Interface edits in an antibody Fv directed at a Bacteroidota N-acetyltransferase

A loop arginine, just past a strand ending in phenylalanine, marks this site on an N-acetyltransferase from Bacteroidota. The site also includes several leucines and a helical stretch bearing glutamates. Every structure and every statement about binding here comes from computation, not experiment.

Target sequence: MNKEVILNEAEHRFEIQNPEGIAFVEFNLFRNGIVFTHTEVPPALEGNGLAGALAKHVLEYAKAQNWEVLPLCPYIKGYIDRHDEYKSISSLHREK

Starting Fv: VH: EVQLQQSGAEVVRSGASVKLSCTASGFDIDDYFMHWVKQRPEKGLEWIGWIVLGDVTDYVPKFQGKATMTADTSSNTAYLQLSSLTSEDTAVYYCNAAGYENLGRLYYWGQGTLVTVSA VL: DIVMTQSQKFMSTSVGDRVSITCKASQNIGSRLAWYQQKPGQSPKLMIYSASSRATGVPDRFTGSGSGTDFTLTISNMQSEDLADYFCQQHYNMLYTFGAGTKLELK

This is the structural model for those sequences.
Amino acid sequence: MNKEVILNEAEHRFEIQNPEGIAFVEFNLFRNGIVFTHTEVPPALEGNGLAGALAKHVLEYAKAQNWEVLPLCPYIKGYIDRHDEYKSISSLHREK
Amino acid sequence: EVQLQQSGAEVVRSGASVKLSCTASGFDIDDYFMHWVKQRPEKGLEWIGWIVLGDVTDYVPKFQGKATMTADTSSNTAYLQLSSLTSEDTAVYYCNAAGYENLGRLYYWGQGTLVTVSA
Amino acid sequence: DIVMTQSQKFMSTSVGDRVSITCKASQNIGSRLAWYQQKPGQSPKLMIYSASSRATGVPDRFTGSGSGTDFTLTISNMQSEDLADYFCQQHYNMLYTFGAGTKLELK
Repeated sequence: MNKEVILNEAEHRFEIQNPEGIAFVEFNLFRNGIVFTHTEVPPALEGNGLAGALAKHVLEYAKAQNWEVLPLCPYIKGYIDRHDEYKSISSLHREK
Repeated sequence: EVQLQQSGAEVVRSGASVKLSCTASGFDIDDYFMHWVKQRPEKGLEWIGWIVLGDVTDYVPKFQGKATMTADTSSNTAYLQLSSLTSEDTAVYYCNAAGYENLGRLYYWGQGTLVTVSA
Repeated sequence: DIVMTQSQKFMSTSVGDRVSITCKASQNIGSRLAWYQQKPGQSPKLMIYSASSRATGVPDRFTGSGSGTDFTLTISNMQSEDLADYFCQQHYNMLYTFGAGTKLELK
């Protein structure tokens, strides 16, 4: 099973591609950040940790870019809920 | 039925402020990016920014300090405040809405609010 | 900022004509381009998104094409209700920018 995350700029997705399907996180960019709108793992690929791998990858990518993260996708938001190291870059987790 | 109803035309003095409203019906603004767009006949359409979840905003740099977007989710209303008005602010201002998975597709537009800045 | 350029400000046309309106982006935006129609006194109306996808209720005579930096809106069999301003808009990122518009006029 391939677990490599690639950036599909044309589709605005971070993807893990396998013969059984594509696991992905959809995004768009704003002035100083990135919004994550949808995470999907094909049923055939479930239970292999692909959503978590995607979440870690996209959050490290955003951190390297010094971007604000707007996690509208429930999976990414929940990942940040459980991983304090990303709360400071999240629009939904920063103290107000 | 989905509608965005904007507040009525404004005539205001140079140097003053004005606050425009945009009330949604048929959907909940909590689920949408609410956008504001400025239109002058000779300058076309200029995107101002968006507000989502009642308080997360992004502005085009030229409108930072000029425009302040807020929202009241209990009244399902988005607001645009314009400060330190000059003749350059005379324009029609539109609100519009885009769902999270339809970003960049501005399907829902309010009717526009004319702001006229007098000397 | 991504600058959207519509080089023709006005185009003269007649009912029944085939009309092509062009838009150029200052950088590669893939297919992330929308077209809007605006009639006097009205709000803009979304016609095309993702370069070639028609919005709901838009007639077949409206066709979008192009990718990268060069985009075209084509109206086949021009109708009188199609006389309007047409704006392109990039949706490659959320710092949306618009072309200055192309106004279709009767000859």

Numbering is sequential along each chain and follows no antibody scheme. Binder residues are labelled heavy or light, and all others belong to the target. Each mutant is made from the incumbent, the best design so far, and its edits are carried forward only where stated.

(1) Heavy W50L and heavy E101S replace a CDR-H2 tryptophan lying against Phe30 and Leu70 and a CDR-H3 glutamate grazing Thr37 and His38. Predicted binding is weaker. Heavy Leu50 makes no stable contact, heavy Ser101 only brushes Glu26 and His38, and heavy Asp58 loses its hydrogen bond to the Arg31 backbone. Leucine is probably too small to cover the hydrophobic patch.

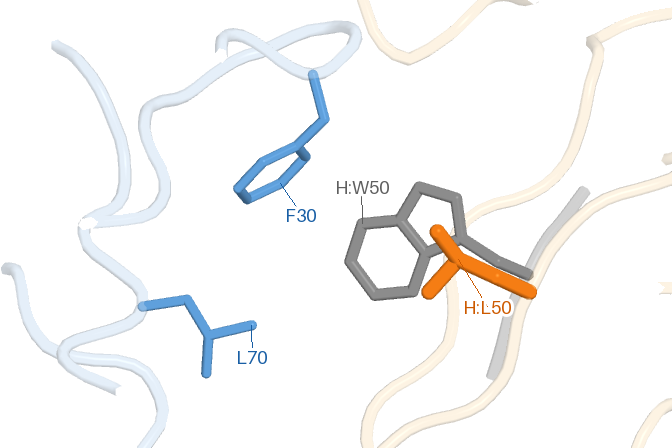
Heavy W50L near Phe30 and Leu70, with the old side chain gray, the new one orange and target residues blue. Dashes in these pictures mark polar contacts in a single prediction; the discussion ignores those that don't recur across predictions.

(2) Heavy F33Y adds a hydroxyl to a CDR-H1 ring resting on Leu70 and Leu72, while heavy D58L replaces the CDR-H2 aspartate that contacts Phe30 and the Arg31 backbone. The pair is computed to be highly unfavorable. No reliable pose emerges, so a poorly accommodated hydroxyl and a lost hydrogen bond are only possible causes.

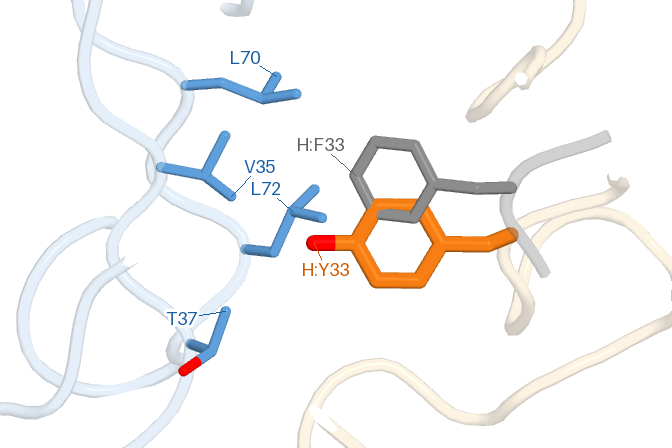
Heavy F33Y with Val35, Thr37, Leu70 and Leu72.

(3) Heavy D58T alters the same aspartate, and light M94G removes a CDR-L3 side chain lying across Asn28, Leu29 and Phe30, where the backbone also pairs with Leu29. This is a far poorer predicted binder, and its placement is uncertain. Glycine may both forfeit packing and loosen the loop.

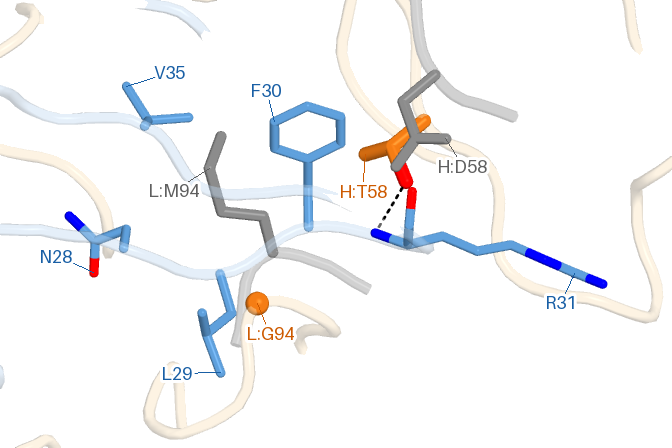
Light M94G and heavy D58T with Asn28, Leu29, Phe30, Arg31 and Val35.

(4) Heavy L53Q changes a CDR-H2 leucine touching Leu72 and Leu92, and heavy L103I a CDR-H3 leucine touching Asn28 and Thr37. Predicted binding is stronger, and the mutant becomes the incumbent. Heavy Gln53 keeps both partners, while heavy Ile103 keeps only Asn28. These contacts do not explain the gain.

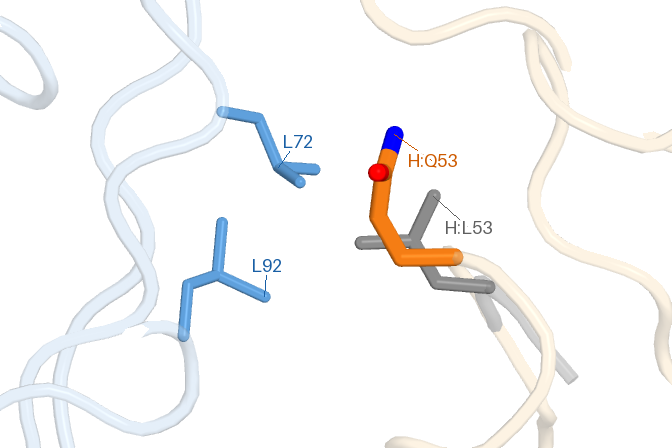
Heavy L53Q beside Leu72 and Leu92.

(5) Heavy F33D replaces the ring on Leu70 and Leu72, and light Y92N a CDR-L3 tyrosine now just skimming His12 and Asn28. The edits are predicted to be strongly deleterious. The complex cannot be modelled with confidence, but a carboxylate facing leucines would plausibly shed water without gaining a polar partner.

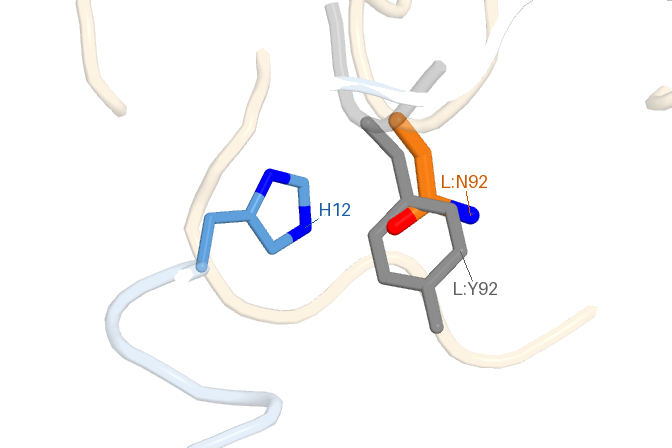
Light Y92N near His12, with the mutant laid onto the earlier design's pose.

(6) Heavy D58T is paired with heavy Y59D. The aspartate now forms a salt bridge with Arg31 besides its earlier contacts, and the tyrosine's backbone hydrogen-bonds to that arginine. The mutant is a poorer predicted binder. Heavy Asp59 preserves the backbone bond, but heavy Thr58 retains only Phe30, suggesting that the lost polar links to Arg31 matter.

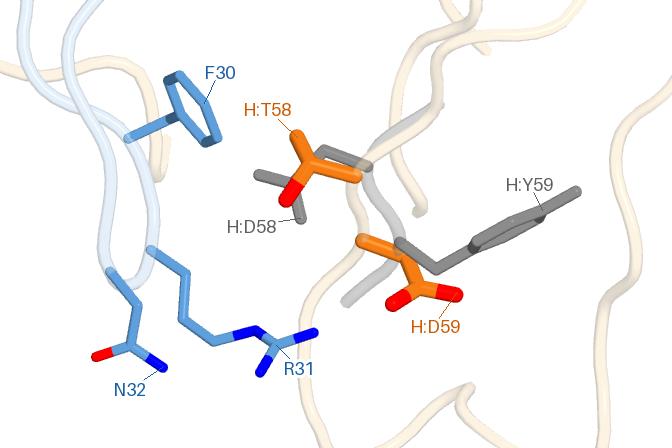
Heavy D58T and heavy Y59D with Phe30, Arg31 and Asn32.

(7) Heavy I103V shortens the side chain on Asn28, and light N93R lengthens one that scarcely reaches Leu29. The combination is computed to be unfavorable. Light Arg93 settles against Leu29, but light Met94 loses its packing with Asn28 and Leu29, heavy Val56 leaves target Ser91, and heavy Val103 only grazes Asn28. The packing lost seems to outweigh that gained.

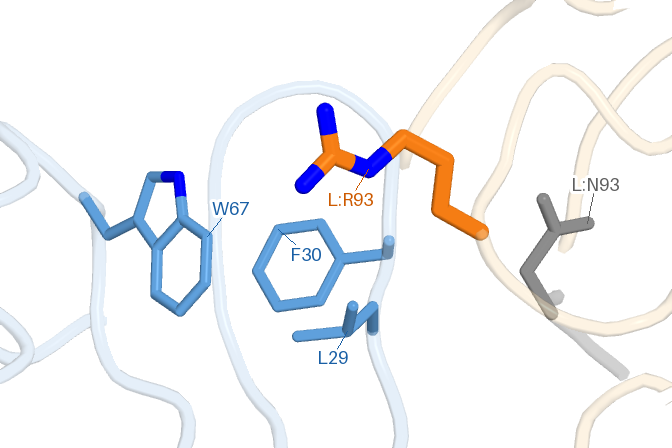
Light N93R with Leu29, Phe30 and Trp67.

(8) Heavy Y59D and heavy Y100N replace the tyrosine whose backbone bonds to Arg31 and a CDR-H3 tyrosine resting on Leu72. Predicted binding weakens. Heavy Asp59 adds a salt bridge to Arg31 and heavy Asn100 still meets Leu72, while heavy Phe33 loses Leu70. The charge pair may not repay thinner hydrophobic cover of the leucines.

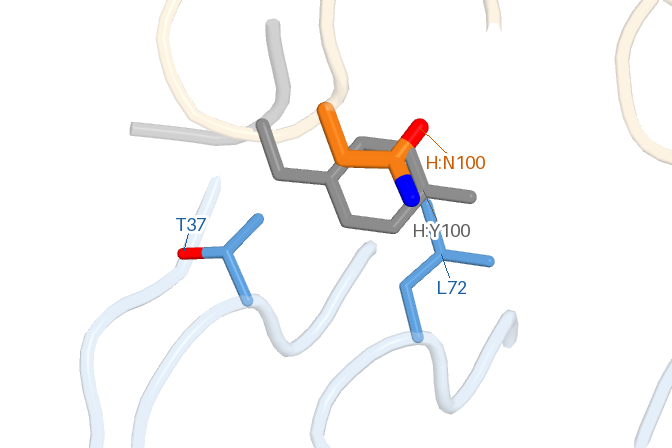
Heavy Y100N near Thr37 and Leu72.

(9) In CDR-L3, light H91S replaces a histidine brushing Asn28, and light L95P a leucine lying against Arg31. The edits are predicted to be beneficial and are carried forward. The pose shifts: the light Ser91 backbone bonds to Asn28, light Gly30 pairs backbones with Ala10, heavy Asp58 leans on Arg31, and heavy Glu101 meets His38. Light Pro95 has no lasting contact, and heavy Phe33, heavy Val56 and heavy Pro61 release target Leu70, Ser91 and Arg31, respectively. A smaller side chain and a rigid proline may reshape the loop in favor of backbone hydrogen bonds.

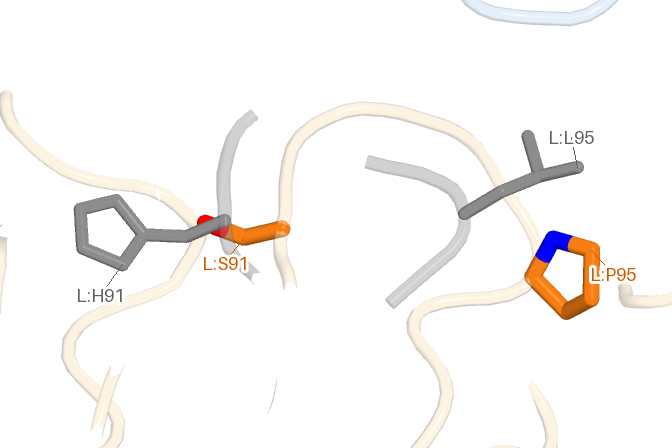
Light L95P and light H91S, with the earlier binder laid onto the new pose and no target residue close enough to draw.

(10) Heavy Q53L restores the original residue beside Leu72 and Leu92, and heavy D58H replaces the aspartate engaging Phe30 and Arg31. Predicted binding is much weaker, with no dependable pose. Since leucine was accommodated in the starting design, the bulkier histidine is the likelier cause, although it is not tested alone.

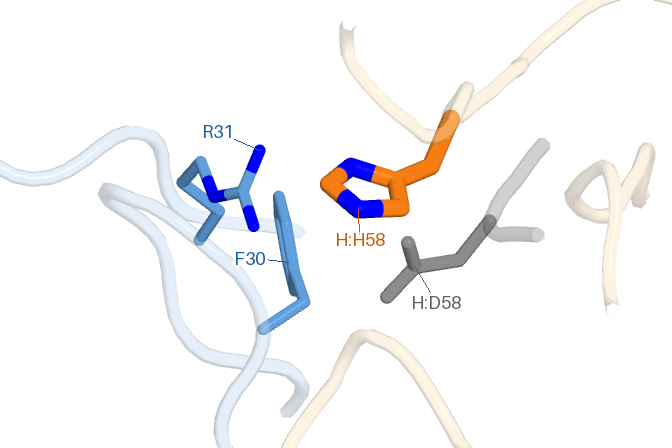
Heavy D58H beside Phe30 and Arg31.

(11) Heavy Y59W and heavy Y107V change CDR-H2 and CDR-H3 tyrosines that make no stable target contact in the current pose. The mutant is a better predicted binder and takes over as incumbent. Heavy Trp59 lies against Arg31, heavy Asp58 gives up its own packing there but keeps its hydrogen bond, and heavy Val107 stays off the target. A broad indole suits arginine's flat, cationic group, which may account for the gain.

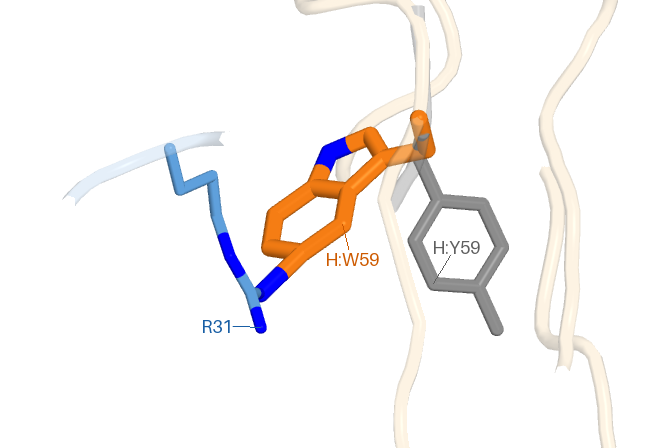
Heavy Y59W beside Arg31.

(12) Heavy D58T again edits the contact with Phe30 and the Arg31 backbone, while heavy E101M replaces a glutamate skimming Glu26, Thr37 and His38. The result is computed to be strongly unfavorable. Heavy Thr58 keeps both interactions and heavy Met101 rests on His38, so local contacts offer no explanation. Farther off, light Gly30 and light Ser31 lose their hydrogen bonds to Ala10 and Glu11, perhaps costing more than new contacts with Thr37 and His12 return.

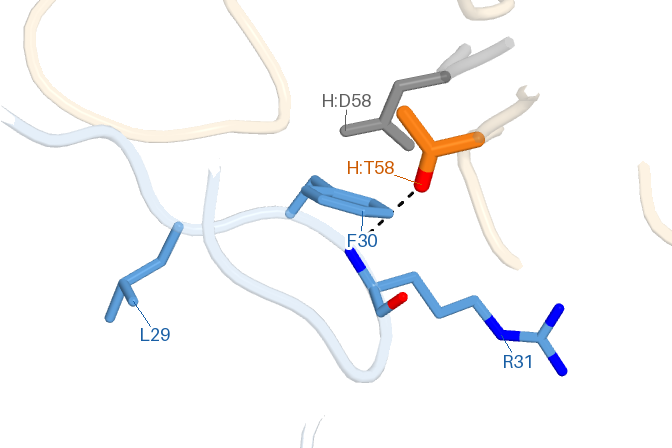
Heavy D58T with Leu29, Phe30 and Arg31.

(13) Heavy D58S shortens that aspartate, and light S31L replaces a CDR-L1 serine bonded to Glu11 through both backbone and side chain. This is a much poorer predicted binder. Heavy Ser58 keeps only Phe30, light Leu31 disengages, heavy Trp59 leaves Arg31, and light Gly30 loses Ala10. Despite some new contacts elsewhere, both chains appear to lose polar anchors.

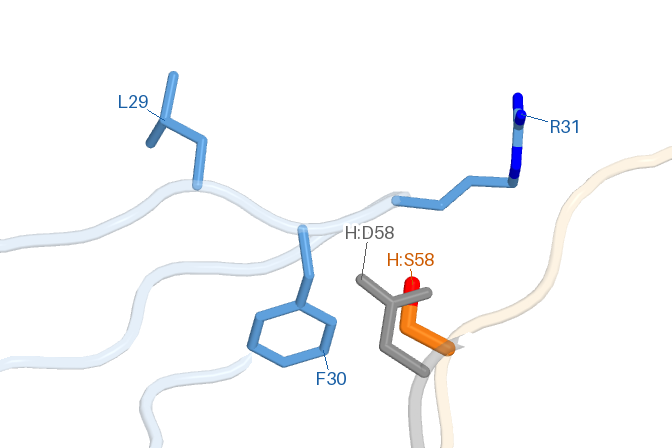
Heavy D58S with Leu29, Phe30 and Arg31.

(14) Heavy W59Y reverts the tryptophan on Arg31, and light Y96F trims a CDR-L3 tyrosine in marginal contact with Asn28 and Leu29. The pair is predicted to be deleterious. Heavy Tyr59 has no stable contact, light Phe96 merely brushes Asn28, and heavy Trp50 loses contact with Val35. With mutant 11, this suggests that the indole on Arg31 contributes.

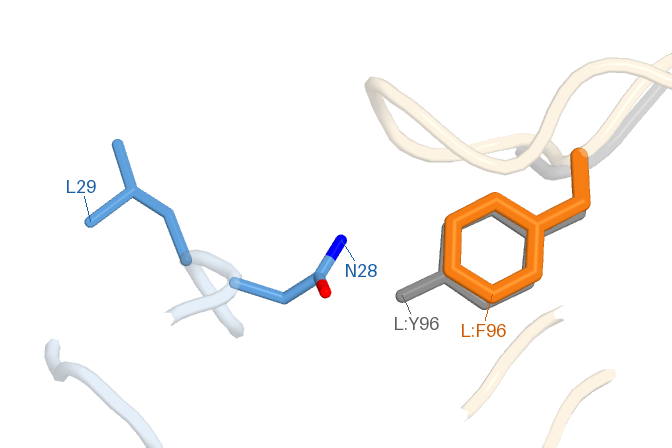
Light Y96F near Asn28 and Leu29.

(15) Light S31Y enlarges the serine bonded to Glu11. Light Y92F edits a tyrosine that rests on Ala10 and His12 and whose hydroxyl bonds to His12 and the Glu9 backbone. Predicted binding is far weaker. Light Phe92 keeps the packing and a backbone bond to His12 but lacks the hydroxyl's bonds, light Tyr31 hardly reaches Glu11, and light Gly30 loses Ala10. Ring packing apparently cannot replace this polar network.

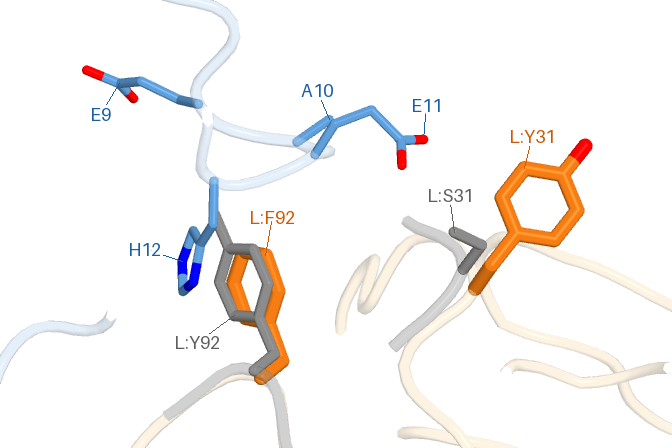
Light Y92F and light S31Y with Glu9, Ala10, Glu11 and His12.

(16) Light R32Y replaces a CDR-L1 arginine that hydrogen-bonds to Asn28 and the backbones of Glu11, His12 and Phe27, and light Y96F again alters the tyrosine grazing Asn28 and Leu29. The edits are computed to be very unfavorable. Light Tyr32 lies against Glu11 and His12 but bonds only to the Glu11 backbone, light Phe96 is disengaged, and light Gly30 and light Ser31 lose backbone bonds. A hydroxyl probably cannot bridge carbonyls as a guanidinium does.

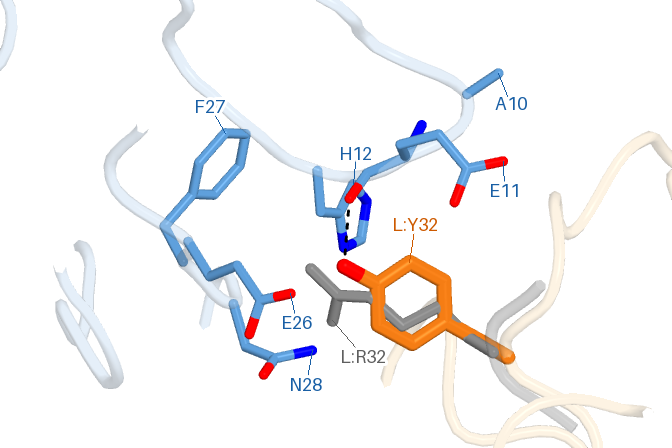
Light R32Y with Ala10, Glu11, His12, Glu26, Phe27 and Asn28.

(17) Heavy D58W and heavy E101W replace the aspartate at Phe30 and Arg31 and the glutamate skimming Glu26, Thr37 and His38. They are predicted to be severely deleterious. No trustworthy pose results, so crowding by the indoles remains a conjecture.

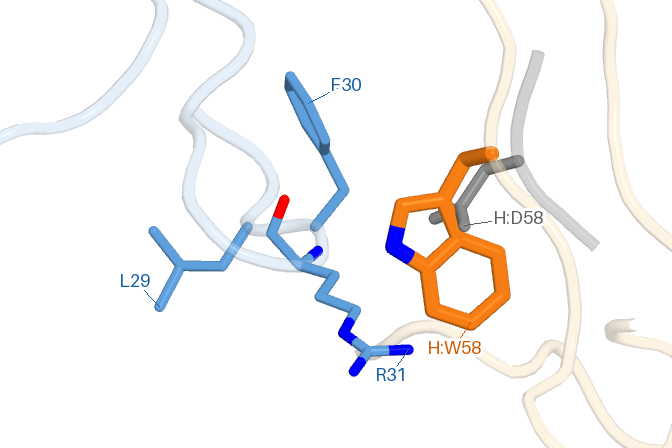
Heavy D58W with Leu29, Phe30 and Arg31.

The best design overall is mutant 11, which carries heavy L53Q, Y59W, L103I and Y107V with light H91S and L95P. It is a far better predicted binder than the starting Fv, and its interface is modelled with confidence.

Final Fv: VH: EVQLQQSGAEVVRSGASVKLSCTASGFDIDDYFMHWVKQRPEKGLEWIGWIVQGDVTDWVPKFQGKATMTADTSSNTAYLQLSSLTSEDTAVYYCNAAGYENIGRLVYWGQGTLVTVSA VL: DIVMTQSQKFMSTSVGDRVSITCKASQNIGSRLAWYQQKPGQSPKLMIYSASSRATGVPDRFTGSGSGTDFTLTISNMQSEDLADYFCQQSYNMPYTFGAGTKLELK

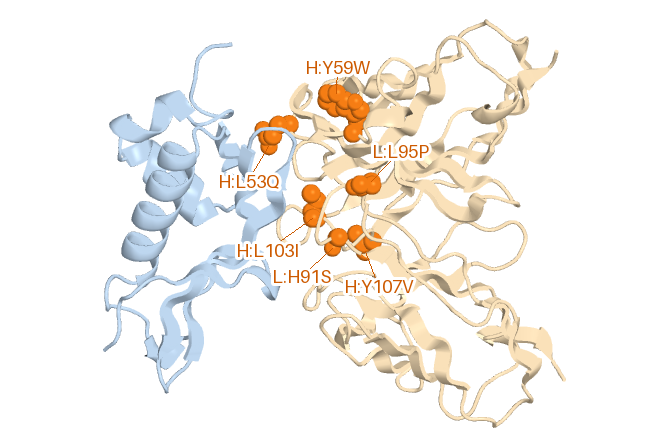
The whole final complex, with the target pale blue, the binder pale orange and side chains that differ from the start as orange spheres.

Because all edits come in pairs, preferences at single positions are inferences. At Phe30 and Arg31, the predictions favor a compact hydrogen-bonding acid, heavy Asp58, together with the large aromatics heavy Trp50 and heavy Trp59. Over the target's leucines they favor the rings of heavy Phe33 and heavy Tyr100, supported by heavy Gln53 and heavy Val56, while heavy Asp55 pairs with Lys96. Along Glu9 to His12 and at Asn28, they favor hydrogen bonding from the small light Ser31, the guanidinium of light Arg32 and the hydroxyl of light Tyr92, with heavy Ile103 packed against Asn28, in the pose that accompanies light Ser91 and light Pro95. The predictions disfavor designs that replace heavy Asp58, shrink the interface aromatics, or trade the light chain's hydrogen bonds for hydrophobic bulk.